Reading the edits to a minibinder against a peptidoglycan-binding protein

The target, a peptidoglycan-binding protein from Gammaproteobacteria, has this sequence: MKTTLFLFITLLFSNLTYASDSEGRFAIRNAGMNTCQNFIETKQRSPEKMGLYFGWIDGYISAANQYTEKTYDLIPWGNTLFLATLIENHCKNNPKERFYVAVNKLASAMIQDRLTEQSELIKTSYKGKKSYIYKRVLKDLQTKLGTLGFYKAKADGSYGPSTREALINYQKQNGLAQSGLPDQLTIYKILRSK

The starting binder, 90 residues long, is: MEEEIEEIIDELDELEEEVEEAFFKASGSDGDDFSDDIIEAAIFYMDLKEAYMQLKDMIRDDDDFDDDDIDFLRDYLASSYEQYRKLAGL

Computed backbone of the complex, before any changes:
Amino acid sequence: MKTTLFLFITLLFSNLTYASDSEGRFAIRNAGMNTCQNFIETKQRSPEKMGLYFGWIDGYISAANQYTEKTYDLIPWGNTLFLATLIENHCKNNPKERFYVAVNKLASAMIQDRLTEQSELIKTSYKGKKSYIYKRVLKDLQTKLGTLGFYKAKADGSYGPSTREALINYQKQNGLAQSGLPDQLTIYKILRSK
Amino acid sequence: MEEEIEEIIDELDELEEEVEEAFFKASGSDGDDFSDDIIEAAIFYMDLKEAYMQLKDMIRDDDDFDDDDIDFLRDYLASSYEQYRKLAGL
Repeated sequence: MKTTLFLFITLLFSNLTYASDSEGRFAIRNAGMNTCQNFIETKQRSPEKMGLYFGWIDGYISAANQYTEKTYDLIPWGNTLFLATLIENHCKNNPKERFYVAVNKLASAMIQDRLTEQSELIKTSYKGKKSYIYKRVLKDLQTKLGTLGFYKAKADGSYGPSTREALINYQKQNGLAQSGLPDQLTIYKILRSK
Repeated sequence: MEEEIEEIIDELDELEEEVEEAFFKASGSDGDDFSDDIIEAAIFYMDLKEAYMQLKDMIRDDDDFDDDDIDFLRDYLASSYEQYRKLAGL
């Protein structure tokens, strides 16, 4: 009798956690309801309309940042063009899929890389080229470079001569362009190193 | 010197086209198009495309090149071929 009552109360509280409407339904706006094939064809035939898809991706990620627990930025090192390029590859493999489903799958795959606390976005520069990176991500890179034996100074999230030398040496040893900057491929390879 | 730079550019131009074709044919295991290997490939493709365009702009602006610049371009080409081999295996 008591056990049955506790189970009943637990089920009632579980029902109160439904997102969307009372039946789990939700609306998808504009480009999100287009097919992957529509997305691909727009790039090919009407590239001036690609802003509709870019804006939709950015809006989706911004909302995900706001409503996902322990998330400041779901994708702290990937820009919109990077995300759209991944989605385009996926869409060529899945032309009948809705665009919003493709974006949702991407967001789910990227959750492990999320920034969980606010961090300053800083500009790095070297030889007339520039790269933007969260200070926290740069600190994580420096820590990992230290573990890998490339960086011997304090992991402070600041871009200076020691960090630049560590990046150049890492890039050289790993067959990367020797930019001396925390570019997207360098960030990804360092953070995913085992 | 000028002829060697043009040869490097021609090789990078061919490589950029091959990398684009290979990337848009790539698929992850079990159709996982957001695996680590596919993400790495996408970043390489985009970085190669951006770097190639910047190099073309530098040459159009008639910038002076020295032996260190040529060595950098040769190292960049060699590293890009290594990354292409990894992509072509997907």

The site includes a largely hydrophobic patch around the target's Trp77, Phe82, Leu86, Leu185 and Tyr188, bordered by polar residues such as Asn89, His90, Lys189 and Arg192. The binder's second helix lies across it, flanked by the first and third. All structures and binding outcomes here come from a model, and none has been measured.

Each candidate is made from the best design so far, the parent sequence, and compared with it. Edits always refer to the binder.

1. Problem: What does D33Y/A42Y/Y76I do to the starting design? Solution: Computed binding goes down sharply, and no reliable complex emerges. The binder's loop residue Asp33 had hydrogen-bonded to the target's His90, Asn93 and Asn94, while its Ala42 sat against target Leu86. Tyrosines may crowd both spots, but no single edit can be blamed.

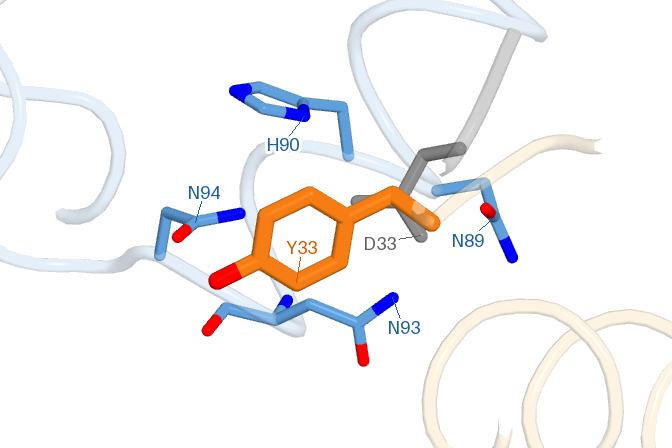
D33Y, overlaid on the parent's pose near target Asn89, His90, Asn93 and Asn94, with the old side chain gray, the new orange and the target blue. The close-ups each come from a single predicted structure, whose polar contacts are dashed; only those that persist from model to model count as bonds in the text.

2. Problem: How does D33Q/I38W/D47V compare? Solution: It is far inferior by the score, with no trustworthy pose. Glutamine lacks the charge of binder Asp33, and tryptophan adds bulk where Ile38 only grazed target Leu86 and Asn89. Valine removes a potential repulsion with target Asp183, but any benefit is hidden.

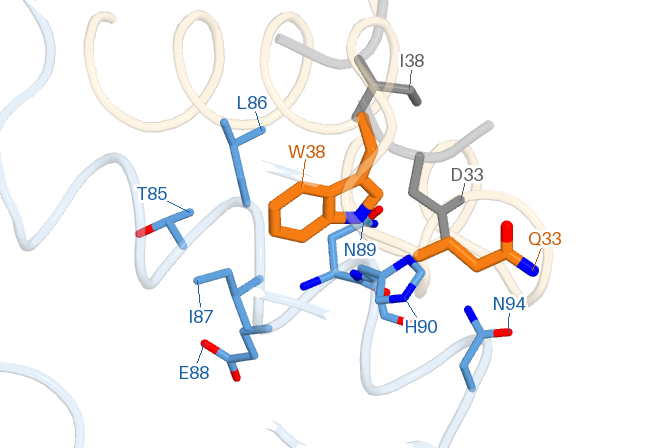
D33Q/I38W, overlaid on the parent's pose near target Leu86, Asn89, His90 and Asn94.

3. Problem: What follows from I43L/F44A/S79A, in the second and third helices? Solution: Computed binding goes up, and this becomes the parent sequence. Binder Leu43 keeps isoleucine's partners, the target's Trp77, Phe82, Gln184, Leu185 and Tyr188. Position 44 still only brushes target Leu185, and Ala79 rests on target Ala177 rather than Leu176. Binder Glu20 gains a salt bridge to target Lys43, though backbone hydrogen bonds to target Asn89 disappear. Leucine and alanine both favor helices, which may help.

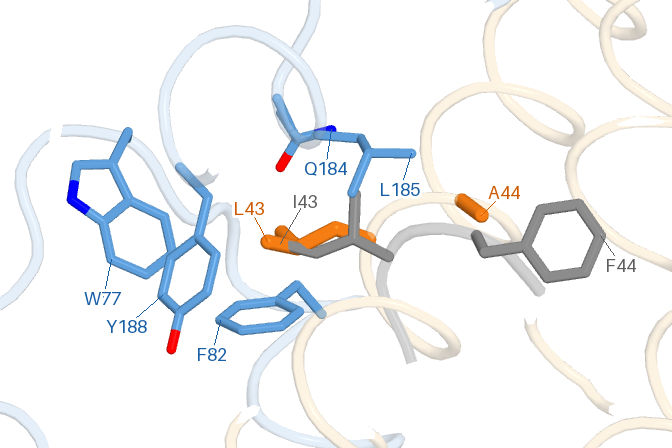
I43L/F44A with target Trp77, Phe82, Gln184, Leu185 and Tyr188.

4. Problem: How does the third helix take D69E/L73D/L87A? Solution: The edits are predicted to weaken binding greatly. The three original side chains lay against the target's Lys127, Lys129 and Leu185, respectively, and no replacement holds a lasting contact. Acids near lysines look attractive, but lysine's hydrocarbon stem may be what position 73 uses.

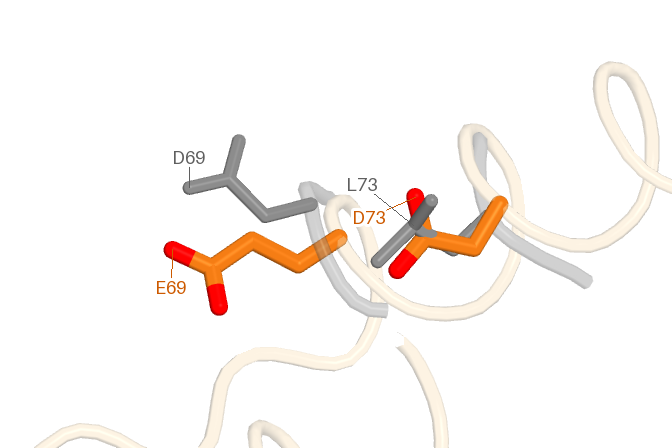
D69E/L73D, with the old binder overlaid on the new pose and no target residue near enough to draw.

5. Problem: Where does D36I/L43G/K86H leave the design? Solution: Computed binding goes down. Binder Ile36 touches target Tyr188 but cannot reproduce aspartate's hydrogen bond to it or its salt bridge to target Arg192. Gly43 gives up most of leucine's packing and may loosen the helix. Neither residue at binder position 86 engages the target steadily.

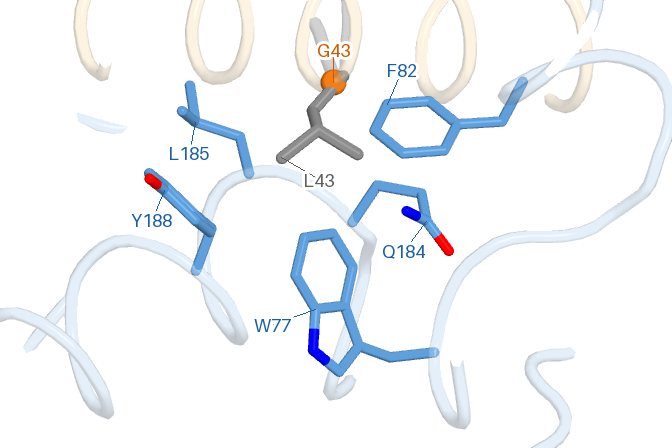
L43G with target Trp77, Phe82, Gln184, Leu185 and Tyr188.

6. Problem: What is the effect of F72Y/S80R, both in the third helix? Solution: The candidate is inferior by the score. Binder Tyr72 and Arg80 hydrogen-bond to the target backbone at Gln178 and Gly175, respectively, but phenylalanine's packing against target Tyr126, Lys127 and Ser179 is gone. The new bonds apparently do not repay that loss.

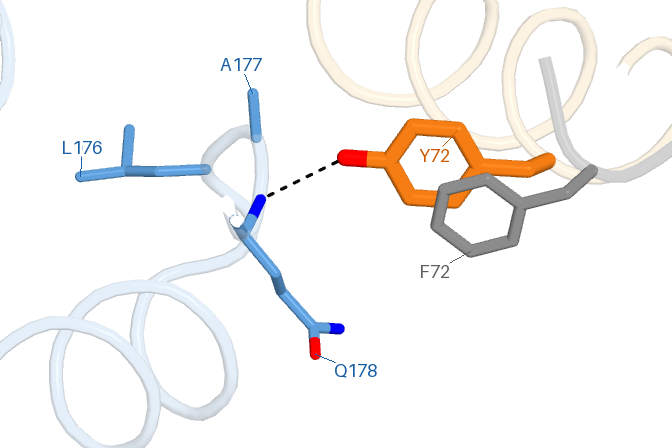
F72Y near target Leu176, Ala177 and Gln178, with the old binder overlaid on the new pose.

7. Problem: How does the second helix respond to E40R/A42M/D47E? Solution: Computed binding drops steeply. Binder Arg40 puts a positive charge where glutamate formed a salt bridge with target Lys189. Glu47 stays near the like-charged target Asp183 but loses aspartate's hydrogen bonds to the backbone of target Gln184 and Leu185, suggesting that length matters. Met42 reaches target Thr85 without rescuing the candidate.

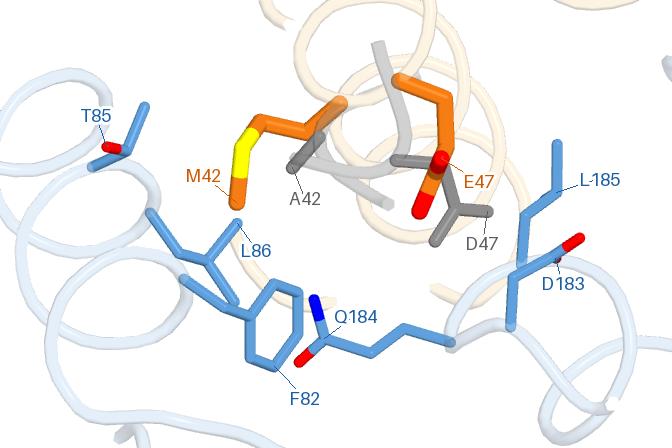
D47E/A42M with target Phe82, Thr85, Leu86, Asp183, Gln184 and Leu185.

8. Problem: What happens with F24Y/D33L/S80I? Solution: This candidate is far inferior by the score. Binder Tyr24 gains a hydrogen bond to target Lys43 but leaves Thr85 and Asn89, and the Glu20 salt bridge breaks. Leu33 still touches target His90 yet cannot make aspartate's side-chain hydrogen bonds, a plausible cost. Ile80 settles against target Ala177.

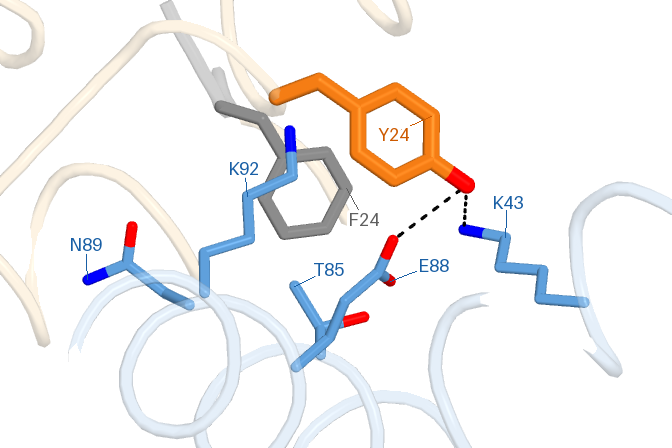
F24Y with target Lys43, Thr85, Glu88, Asn89 and Lys92.

9. Problem: What does A42G/D69N/A79S change? Solution: Computed binding holds about level, and the parent sequence stays. Binder Gly42 loosens its contact with target Phe82 and Leu86, while Asn69 and Ser79 keep their partners, target Lys127 and Ala177. The negative charge at position 69 seems dispensable.

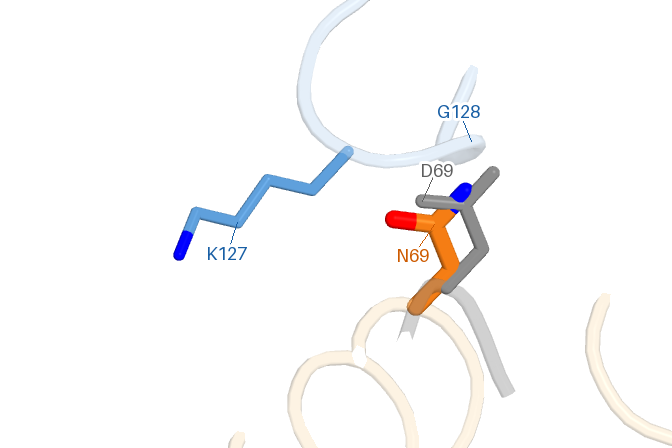
D69N beside target Lys127 and Gly128.

10. Problem: How does E40Q/L43A fare? Solution: It is roughly equal by the score and is not carried forward. Binder Gln40 replaces the salt bridge to target Lys189 with a hydrogen bond. Ala43 retains only target Gln184 and Leu185, while binder Ile39 picks up target Leu86. Filling the space at position 43 therefore seems optional, at least in this pairing.

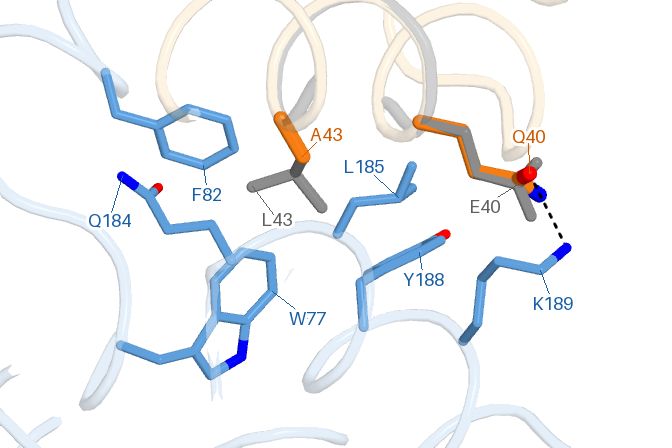
L43A/E40Q with target Trp77, Phe82, Gln184, Leu185, Tyr188 and Lys189.

11. Problem: What comes of L43M/D47S/F72L? Solution: The set is predicted to weaken binding substantially. Binder Met43 keeps all of leucine's partners, so suspicion falls on the other edits. Ser47 loses the hydrogen bonds to the backbone of target Gln184 and Leu185, and Leu72 fails to hold the surface around target Tyr126.

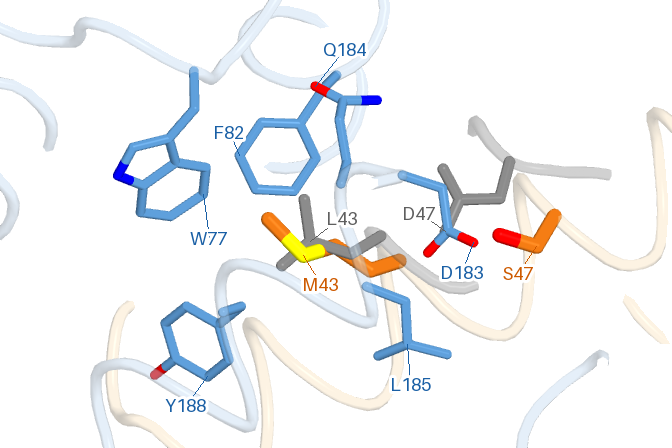
L43M/D47S with target Trp77, Phe82, Asp183, Gln184, Leu185 and Tyr188.

12. Problem: And L43W/K49F/A79P? Solution: Computed binding goes far down, leaving no dependable pose to inspect. Tryptophan may overfill the space by target Trp77 and Tyr188, and proline probably disturbs the third helix where Ala79 met target Ala177. The effect of replacing binder Lys49, which lay on target Leu81, cannot be separated out.

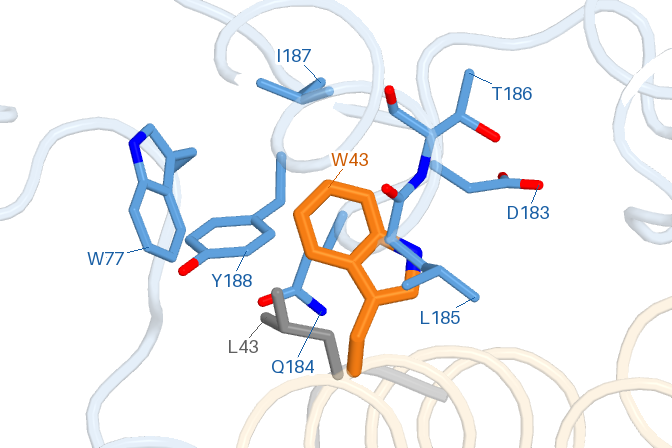
L43W, overlaid on the parent's pose near target Trp77, Gln184, Leu185 and Tyr188.

13. Problem: What does I38L/L43K/K49A do in the second helix? Solution: It is markedly inferior by the score, and its placement is uncertain. Binder Lys43 would bury a charge among the target's Trp77, Phe82 and Leu185, the likeliest cost. Ala49 also shortens a side chain that reached target Leu81, whereas position 38 had little contact to lose.

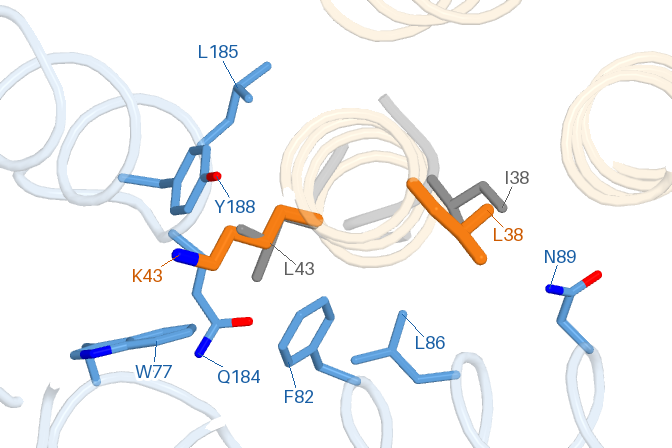
L43K/I38L with target Trp77, Phe82, Leu86, Asn89, Leu185 and Tyr188.

14. Problem: How does E50K/L73A/Q83M compare with the parent sequence? Solution: Computed binding goes down. Binder Met83 keeps target Leu176 but loses Leu185 and glutamine's hydrogen bond to the Ala177 backbone. Ala73 appears too short to reach target Lys129, and Lys50 finds no stable partner.

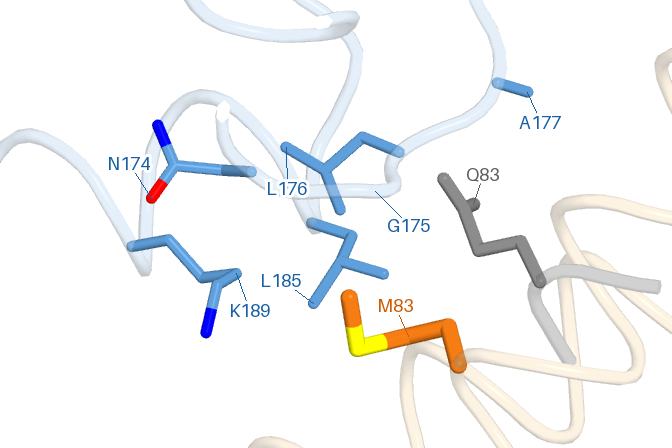
Q83M with target Gly175, Leu176, Ala177 and Leu185.

15. Problem: What results from S29G/M46T/L73M? Solution: The edits are predicted to strengthen binding, and all pass into the parent sequence. Binder Thr46 preserves packing against target Leu81, Phe82 and Thr85 while adding a hydrogen bond to Gln184, a plausible source of the gain. Binder Asp47 now bonds to that glutamine's side chain instead of its backbone. Met73 keeps target Lys129, and Gly29 skims target Asn93.

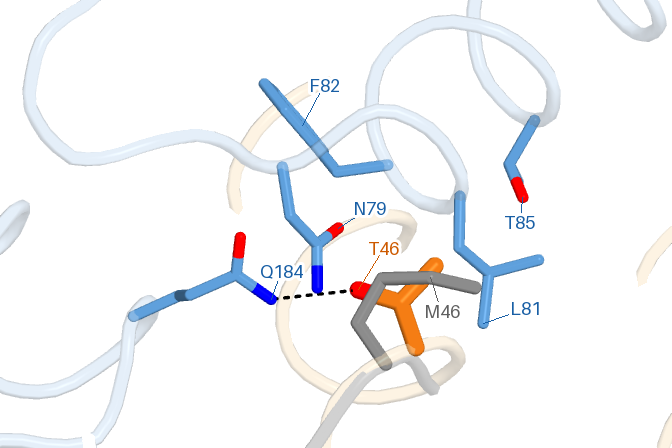
M46T with target Asn79, Leu81, Phe82, Thr85 and Gln184.

16. Problem: What about S27M/E50M? Solution: The candidate is superior by the score and becomes the parent sequence. Binder Ser27 and Glu50 had hydrogen-bonded to target Asn89 and Asn79, respectively, and both methionines touch the target only lightly. Binder Gln54 also loses a bond to the target's Lys130 backbone. The contacts do not explain this gain.

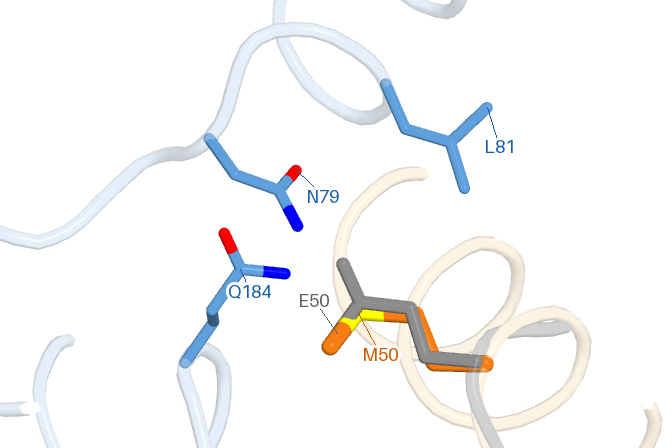
E50M near target Asn79, Leu81 and Gln184.

17. Problem: How do the lysines of E4K/D75K/S80K affect the design? Solution: Computed binding goes down. Binder positions 4 and 75 stay clear of the target, while Lys80 meets target Ala177. The hydrogen bonds from binder Thr46 and Asp47 to target Gln184 vanish. Added positive charge may suit this lysine-rich site poorly.

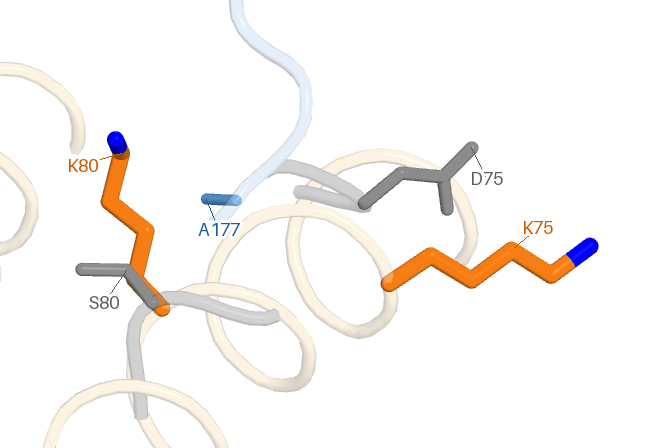
S80K/D75K with target Ala177.

18. Problem: What difference does D10E/K49L/K86N make? Solution: Computed binding is essentially unchanged, so the parent sequence stands. Binder Leu49 rests on target Leu81 as lysine did, suggesting that this contact needs hydrocarbon rather than charge. Binder positions 10 and 86 have no consistent target partner before or after.

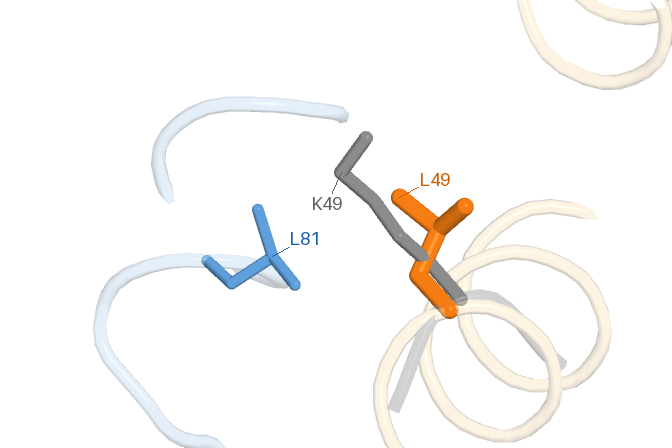
K49L beside target Leu81.

The best design is candidate 16, which carries S27M/S29G/I43L/F44A/M46T/E50M/L73M/S79A. It is predicted to bind far more strongly than the start, with a confidently modelled interface: MEEEIEEIIDELDELEEEVEEAFFKAMGGDGDDFSDDIIEAALAYTDLKMAYMQLKDMIRDDDDFDDDDIDFMRDYLAASYEQYRKLAGL

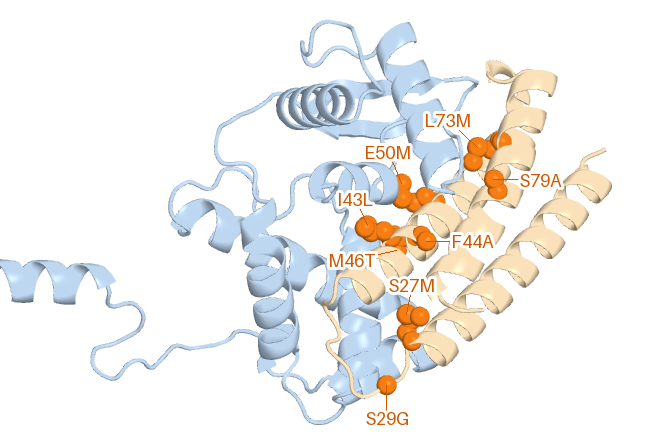
The final complex, with the target pale blue, the binder pale orange and side chains that differ from the start as orange spheres.

What does this target want? Edits always came in groups, so preferences at single positions are inferences. The predictions favor a hydrophobic center, with binder Phe34, Ile39, a small residue at 42 and Leu43 covering the patch around target Phe82, Leu86 and Tyr188. Alanine appears tolerable at 43. Beside them, Thr46 offers both packing and a hydrogen bond to target Gln184.

Around that center, the predictions favor well-matched polar groups on the binder: Asp33 for target His90, Asn93 and Asn94, Asp36 for Arg192, glutamate or glutamine at 40 for Lys189, and Asp47 for Gln184 and the Leu185 backbone. On the flanks they favor binder Phe24 against target Thr85 and Asn89, Phe72 against Tyr126, methionine or leucine at 73 against Lys129, and Gln83 at the Ala177 backbone.

The predictions argue against replacing binder Asp33, Asp47 or Phe72, enlarging positions 42 or 80, and placing positive charge at 40. They also disfavor tryptophan, lysine or glycine at 43, and proline within the third helix.